The target is a Pseudomonadota protein containing a C-type lysozyme inhibitor domain. Its binding site spans strands, a helical stretch and nearby loops, mixing hydrophobic and charged side chains.

Target sequence: MNRITWIAAAGLLCAASAANAASADENRLIGAWQEGKTGAMMVYKADHRFELHPPCGPKQDDLRRVGLPFVPGTWELSDAGELIVTISAKKRSFVTEGKLQWTGGQMNWIGKDGRMLQRAGKYKGPLPPAC

Starting nanobody binder: QVQLVESGGGLVQAGGSLRLSCTASGRTSSIYEVAWFRQAPGKERDRVSAIDLLLDRTWYHDSVKGRFTISRDNAKNTVYLQMNSLKPEDTAVYYCAAALVIYLGSGGKYDYWGQGTQVTVSS

This is the structural model for those sequences.
């Protein structure tokens, strides 16, 4: 359970403005996004659930064999734009974290080492995507 | 950031065995798949085996099936490749590679690579 309240502490008496900034970025993130390189779909729900939909192919088939339509998880976004996605499997959690950058309608997710984790555009098609 | 370090390579006679280790450090909680590749001189790099840490599934190239076993030790952040019944054609530099969970289904592309360890199988 990752806490992102440290930003609010820095702006104590301006907590409303800091919360508004995080809400604006959260509102923009909510929805479905398609990674431009792979075609994978990431869905960010308003209740902070997350869905990872692999593109058509072997990994999608692997999920189907274990009864999963997608890989479920959760997300958190800090006031400073730190996006954390947690995917929980039976025996362990998989955590990816990095900073969001917006370029027009594109979402860039930059890892702590400066690596581009994702570059994605808003997806408005059916879920799951047709093969 | 993730760093991968291979160890366990060396010289072995045909029919012998070696165990390779791939130890990960850094932000390893984002890794869902680790694979072993090998590259002999003048040849392309080929995937030998992989382990999917999300679904606990393993994969082996037909040329090594029944001889090689991939396994993991989560406490040590280490993936192993046990290589038995080695043949001269197994001679190559062996690399481990890791894929981030957010790239699930990216077609066998791996984001982090080790430096490689030499395996030489003499006749």
């Amino acid at each position: 359970m990752n806490r992102i309240t440290w930003i609010a502490a820095a702006g104590l008496l301006c907590a409303a403005s800091a919360a508004n900034a995080a809400s604006a970025d959260e509102n923009r993130l909510i929805g479905a996004w398609q990674e431009g390189k792979t075609g994978a779909m990431m869905v960010y729900k308003a209740d902070h659930r997350f869905e990872l939909h692999p593109p058509c192919g072997p990994k999608q088939d692997d999920l189907r064999r274990v009864g999963l339509p997608f890989v479920p998880g959760t997300w958190e976004l800090s006031d400073a734009g730190e996006l954390i996605v947690t995917i929980s499997a039976k025996k362990r959690s998989f955590v990816t974290e990095g900073k969001l950058q917006w370029t027009g309608g594109q979402m860039n997710w930059i890892g702590k080492d400066g690596r581009m984790l994702q570059r994605a555009g808003k997806y408005k098609g059916p879920l799951p995507p047709a093969c | 950031q993730v760093q991968l370090v291979e160890s366990g390579g060396g010289l072995v006679q045909a029919g012998g065995s070696l165990r390779l280790s791939c130890t990960a450090s850094g932000r390893t909680s984002s890794i869902y798949e680790v694979a072993w590749f090998r590259q002999a001189p003048g040849k392309e790099r080929d995937r030998v085996s992989a382990i999917d840490l999300l679904l606990d599934r393993t994969w082996y190239h037909d040329s090594v099936k029944g001889r090689f076993t991939i396994s993991r030790d989560n406490a040590k952040n280490t993936v192993y490749l046990q290589m038995n019944s080695l043949k001269p054609e197994d001679t190559a530099v062996y690399y481990c590679a890791a894929a981030l969970v957010i790239y699930l289904g990216s077609g066998g592309k791996y984001d982090y690579w080790g430096q490689g360890t030499q395996v030489t199988v003499s006749s």

All structures and effects on binding here are a model's predictions, presumably reasonable but not measured. Numbering is sequential along each chain, and CDR1 to CDR3 are the nanobody's binding loops. Mutations are always in the binder, and each mutant is built on and compared with the baseline, the best design so far.

## Position 29

Ser29 in CDR1 shares a backbone hydrogen bond with target Val95. What's the likely effect of Ser29 to Leu?

Prediction: Likely a large loss in binding. Leucine finds no steady contact and the binder docks differently, suggesting that it disfavors this backbone pairing.

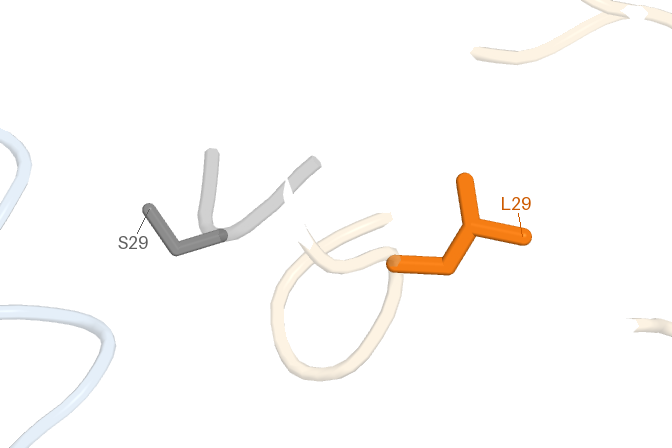
Ser29 to Leu, with the old binder laid onto the new pose: old side chain gray, new orange, and target residues blue, though none is close enough here. Here and below, any dashes link polar atoms that lie close in one sampled model; some don't hold up in repeat predictions, and the text doesn't count them.

## Positions 31 and 102

Ile31 in CDR1 grazes target Arg92 and Phe94, while Ile102 in CDR3 rests against target Trp109 and Gln118. Does combining Ile31 to Met with Ile102 to Met tend to improve or spoil binding?

Prediction: It tends to spoil modelled binding. Met31 only brushes target Phe94, and Met102 trades target Gln118 for Phe50. Flexible methionines may fit less firmly, but neither mutation is isolated.

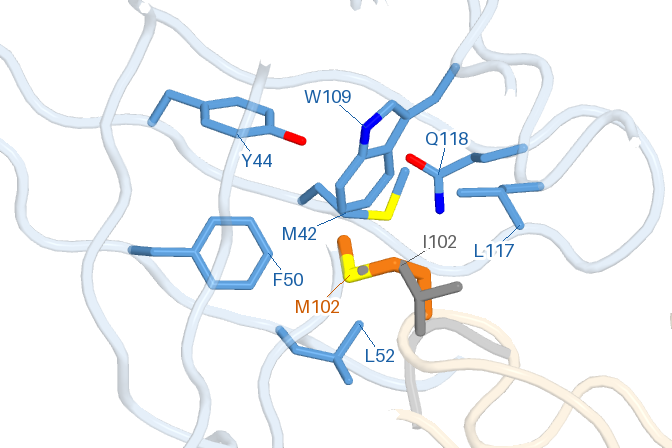
Ile102 to Met near target Phe50, Trp109 and Gln118.

## Positions 57 and 111

Arg57 in CDR2 forms a salt bridge with target Asp62, and the backbone of Asp111 in CDR3 hydrogen-bonds to target Arg115. What do Arg57 to Lys and Asp111 to Gln mean for target engagement?

Prediction: Probably stronger engagement, and both mutations join the baseline. Both interactions survive, and Gln111 also leans on target Arg115. That packing may help, though either mutation could be responsible.

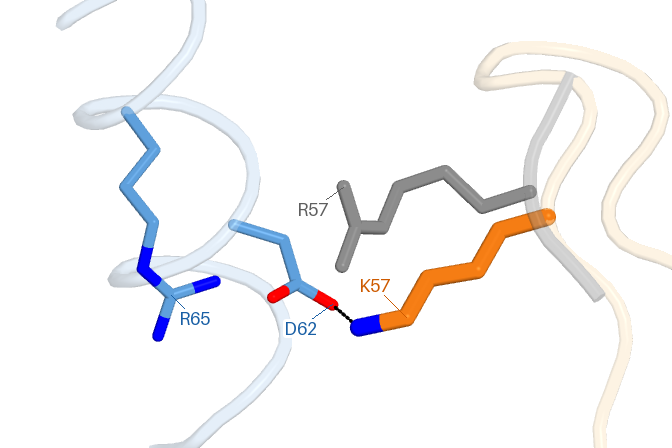
Arg57 to Lys beside target Asp62 and Arg65.

## Positions 29, 54 and 100

Ser29 pairs with target Val95, Leu54 in CDR2 contacts target Val71, Ala89 and Phe94, and Leu100 in CDR3 skims target Arg115 and Leu117. Is a mutant with Ser29 to Lys, Leu54 to Phe and Leu100 to Phe at least as good as the baseline?

Prediction: No, it is expected to fall short. Lys29 keeps the backbone bond, Phe54 adds target Leu63, Leu68 and Ile87, and Phe100 settles against target Leu117. These contacts don't explain the loss.

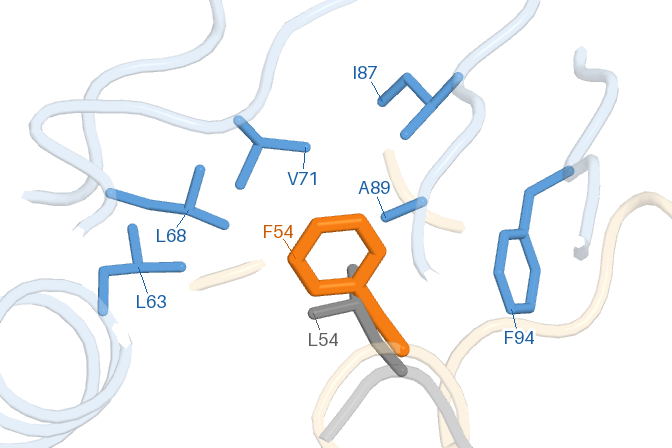
Leu54 to Phe among target Leu63, Leu68, Ile87 and Phe94.

## Positions 102 and 103

Ile102 contacts target Thr96, Trp109, Leu117 and Gln118, while Tyr103 hydrogen-bonds to the target backbone at Met116 and Leu117. How does binding shift, if at all, with Ile102 to Thr and Tyr103 to Phe?

Prediction: Computed binding hardly shifts, and the baseline stays. Phe103 still touches target Leu117 but lacks the bonding hydroxyl. Thr102 gains a hydrogen bond to that residue's backbone, perhaps compensating.

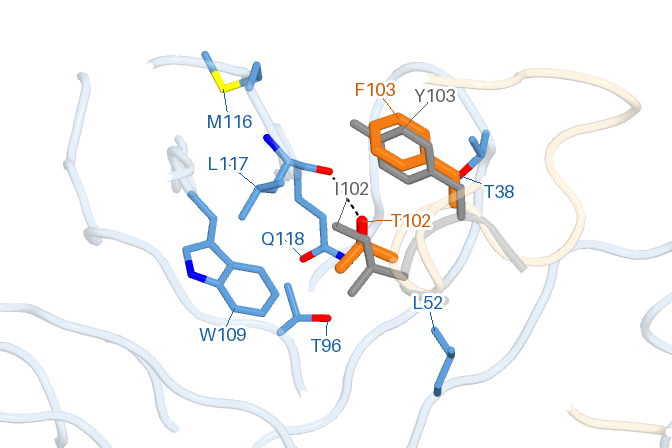
Ile102 to Thr and Tyr103 to Phe near target Trp109, Met116 and Leu117.

## Positions 100, 104 and 112

In CDR3, Leu100 makes only glancing contact, Leu104 lies against target Leu52 and Lys59, and Tyr112 against target Arg115. What's the likely effect of Leu100 to Ile, Leu104 to Asp and Tyr112 to Trp?

Prediction: Likely a large loss in binding. Trp112 retains its contact, but the pose shifts, Asp104 leaves the leucine's site, and binder Val101 loses target Ile87 and Phe94. Charge at a hydrophobic site is a plausible cause, though not isolated here.

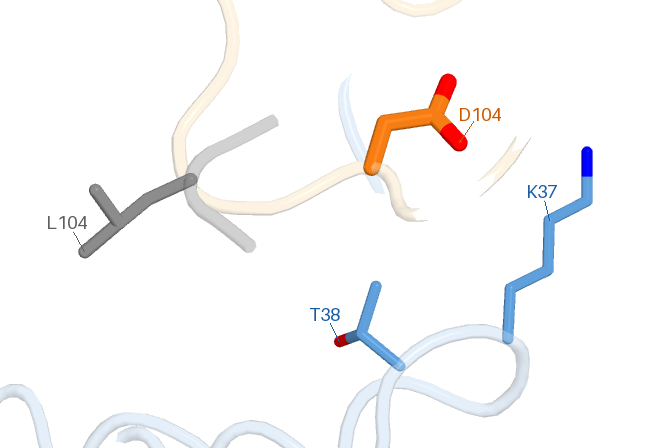
Leu104 to Asp near target Lys37 and Thr38, with the old binder laid onto the new pose.

## Position 55

Leu55 in CDR2 touches Asp62 and Leu63 on the target helix. Could you tell me whether Leu55 to Tyr tends to improve or spoil binding?

Prediction: It tends to spoil predicted binding. Tyr55 keeps only target Leu63, so in this setting the larger ring seems to find no extra surface to cover.

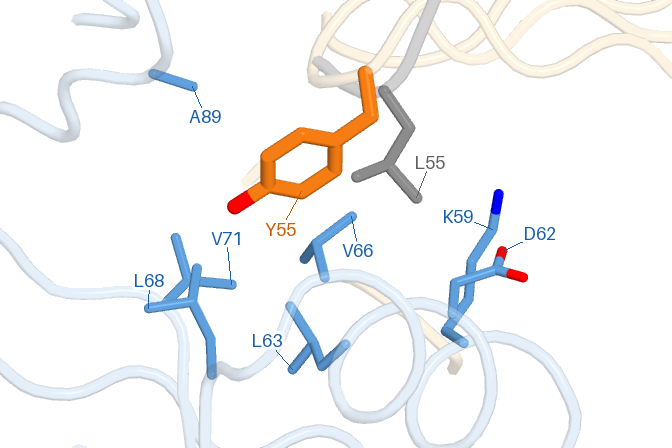
Leu55 to Tyr beside target Asp62, Leu63 and Val66.

## Position 104

Leu104 sits against target Leu52 and Lys59. What consequence does Leu104 to Lys have for target engagement?

Prediction: Probably weaker engagement. The pose shifts, Lys104 loses both contacts, and binder Asp52 loses its salt bridge to target Lys59. A positive charge is presumably unwelcome on a hydrophobic patch beside another lysine.

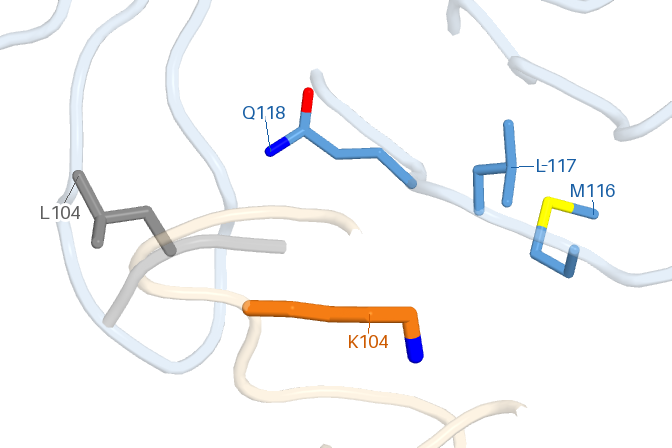
Leu104 to Lys near target Met116, Leu117 and Gln118, with the old binder laid onto the new pose.

## Position 104 again

The baseline still has Leu104 against target Leu52 and Lys59. I need a binder at least as good. Does Leu104 to Tyr clear that bar?

Prediction: Yes, it is expected to surpass it, and becomes the baseline. Tyr104 contacts target Pro54, Lys59, Leu63 and Val71. A large, uncharged ring probably fills this mostly hydrophobic site more fully.

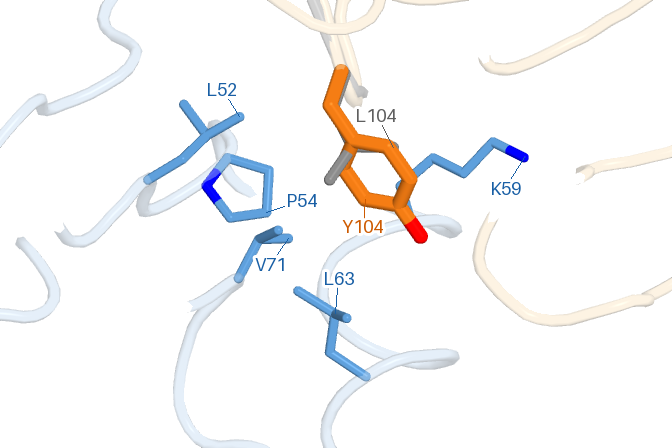
Leu104 to Tyr among target Leu52, Pro54, Lys59, Leu63 and Val71.

## Position 32

Tyr32 in CDR1 rests on target Lys59 and Phe94. What's the likely effect of Tyr32 to Ser?

Prediction: Likely no real change, and tyrosine stays. Ser32 merely brushes target Phe94, suggesting that the ring's contacts are dispensable.

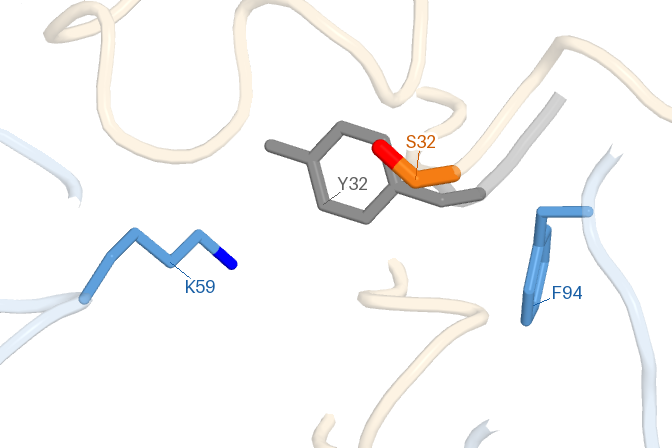
Tyr32 to Ser beside target Lys59 and Phe94.

## Positions 27 and 53

Arg27 in CDR1 touches the like-charged target Lys112, and Leu53 in CDR2 touches target Phe94. Do Arg27 to Gln and Leu53 to Phe together tend to improve or spoil binding?

Prediction: They tend to spoil modelled binding badly. Gln27 makes little contact, while Phe53 keeps target Phe94 and hydrogen-bonds through its backbone to target Arg92. Elsewhere, binder Glu33 loses its salt bridge to target Lys59 and binder Tyr103 its hydrogen bonds. Those losses may matter, but can't be assigned to either mutation.

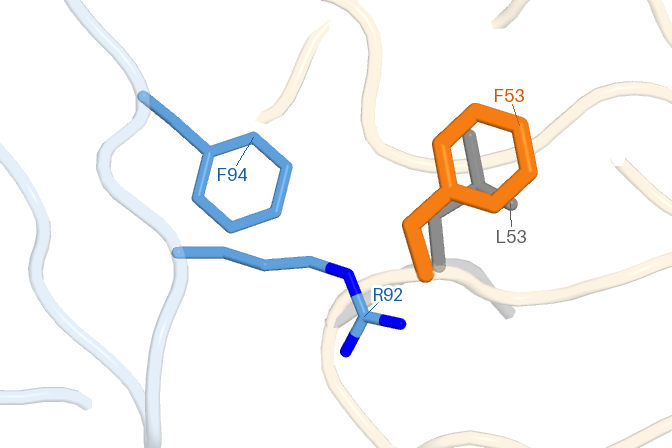
Leu53 to Phe beside target Arg92 and Phe94.

## Positions 53 and 112

Leu53 contacts target Phe94, while Tyr112 lies on target Arg115 and hydrogen-bonds to target Asp113. What do Leu53 to Gln and Tyr112 to Glu mean for engagement?

Prediction: Probably much weaker engagement. Gln53 still touches target Phe94, but Glu112 loses the tyrosine's interactions and the pose shifts. Repulsion between Glu112 and target Asp113 may contribute.

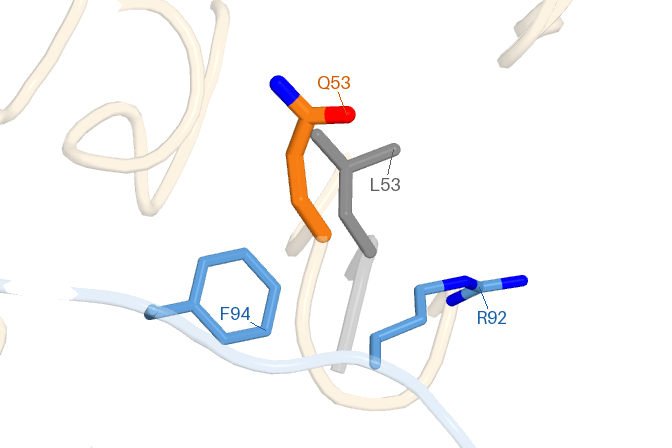
Leu53 to Gln beside target Arg92 and Phe94.

## Positions 100 and 103

Leu100 grazes target Arg115 and Leu117, and Tyr103 bonds to the target backbone at Met116 and Leu117. What happens to engagement with Leu100 to Pro and Tyr103 to Gly?

Prediction: It probably weakens greatly. Both new residues make little or no contact, and binder Tyr104 loses target Pro54, Leu63 and Val71. Rigid proline, flexible glycine or both may reshape CDR3.

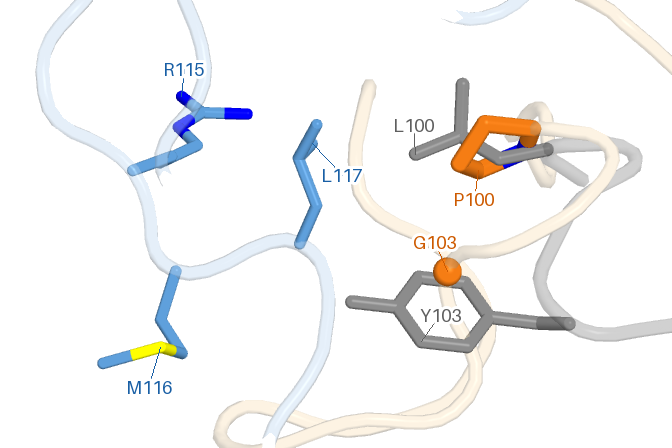
Leu100 to Pro and Tyr103 to Gly near target Arg115, Met116 and Leu117.

## Position 105

Gly105 in CDR3 lightly touches target Pro54, Pro55 and Lys59. Does Gly105 to Ser at least match the baseline?

Prediction: No, it is expected to fall far short. Ser105 hydrogen-bonds to target Glu35 and Arg119, but in a shifted pose that separates binder Val101 from target Phe94 and binder Ile102 from target Trp109. The loop may need glycine's small size or backbone freedom.

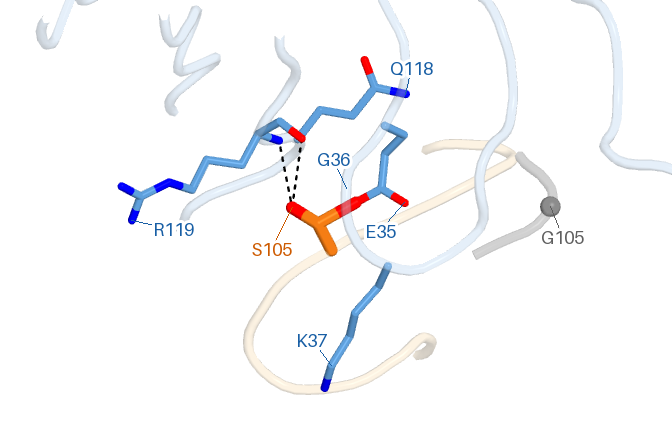
Gly105 to Ser near target Glu35 and Arg119, with the old binder laid onto the new pose.

## Positions 53, 55 and 99

Leu53 touches target Phe94, Leu55 touches target Asp62 and Leu63, and Ala99 in CDR3 has no lasting contact. How does binding shift, if at all, with Leu53 to Phe, Leu55 to Tyr and Ala99 to Gln?

Prediction: Computed binding shifts upward, and all three mutations are kept. Tyr55 spreads across target Leu63, Val66, Leu68, Val71 and Ala89. The backbones of Phe53 and Tyr55 hydrogen-bond to target Arg92 and Arg65 respectively, while Gln99 makes no steady contact. Tyr55 alone fares worse on the earlier baseline, so its fit may depend on Tyr104 or the accompanying mutations.

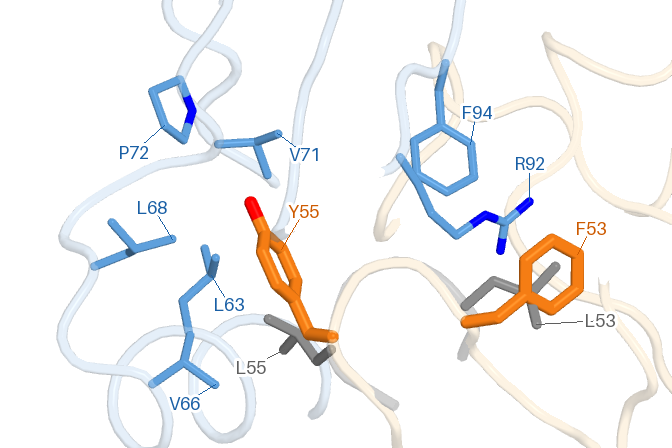
Leu55 to Tyr and Leu53 to Phe near target Leu63, Val66, Leu68, Arg92 and Phe94.

## What does this target want from a binder?

The best design, predicted to bind far better than the start, carries Leu53 to Phe, Leu55 to Tyr, Arg57 to Lys, Ala99 to Gln, Leu104 to Tyr and Asp111 to Gln.

Final sequence: QVQLVESGGGLVQAGGSLRLSCTASGRTSSIYEVAWFRQAPGKERDRVSAIDFLYDKTWYHDSVKGRFTISRDNAKNTVYLQMNSLKPEDTAVYYCAAQLVIYYGSGGKYQYWGQGTQVTVSS

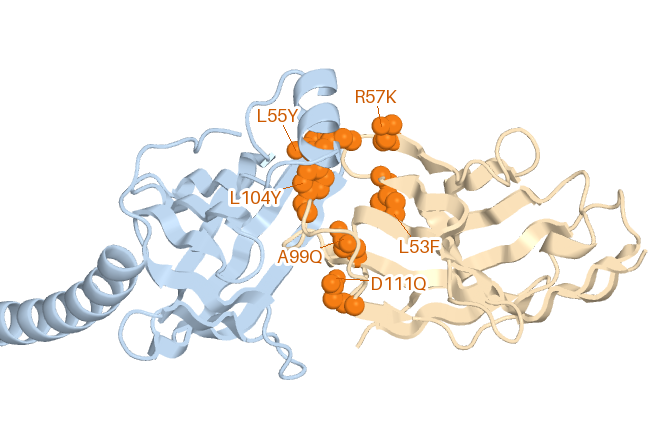
The final complex, target pale blue and binder pale orange, with side chains that differ from the start as orange spheres.

The predictions favor a largely hydrophobic CDR3, with Val101 on target Ile87 and Phe94, Ile102 on target Trp109, and an aromatic ring at 103 on target Leu117. Position 104 suits a large, uncharged side chain, and tyrosine there is the only gain traced to a single mutation. Glycine is preferred at 105.

In CDR2, they favor hydrophobic side chains at 53 to 55, covering target Phe94 and the helix, although the value of larger rings seems to depend on context. Around this core, the best model keeps binder Ser29 paired with target Val95, binder Glu33 and Asp52 bridged to target Lys59, binder Lys57 bridged to target Asp62, and binder Gln111 and Tyr112 against target Arg115.

The predictions disfavor charge at binder position 104, leucine at 29 and serine at 105. Combined mutants also cast doubt on proline at 100, glycine at 103 and glutamate at 112. Added contacts alone don't ensure better predicted binding, especially when the pose moves to make them.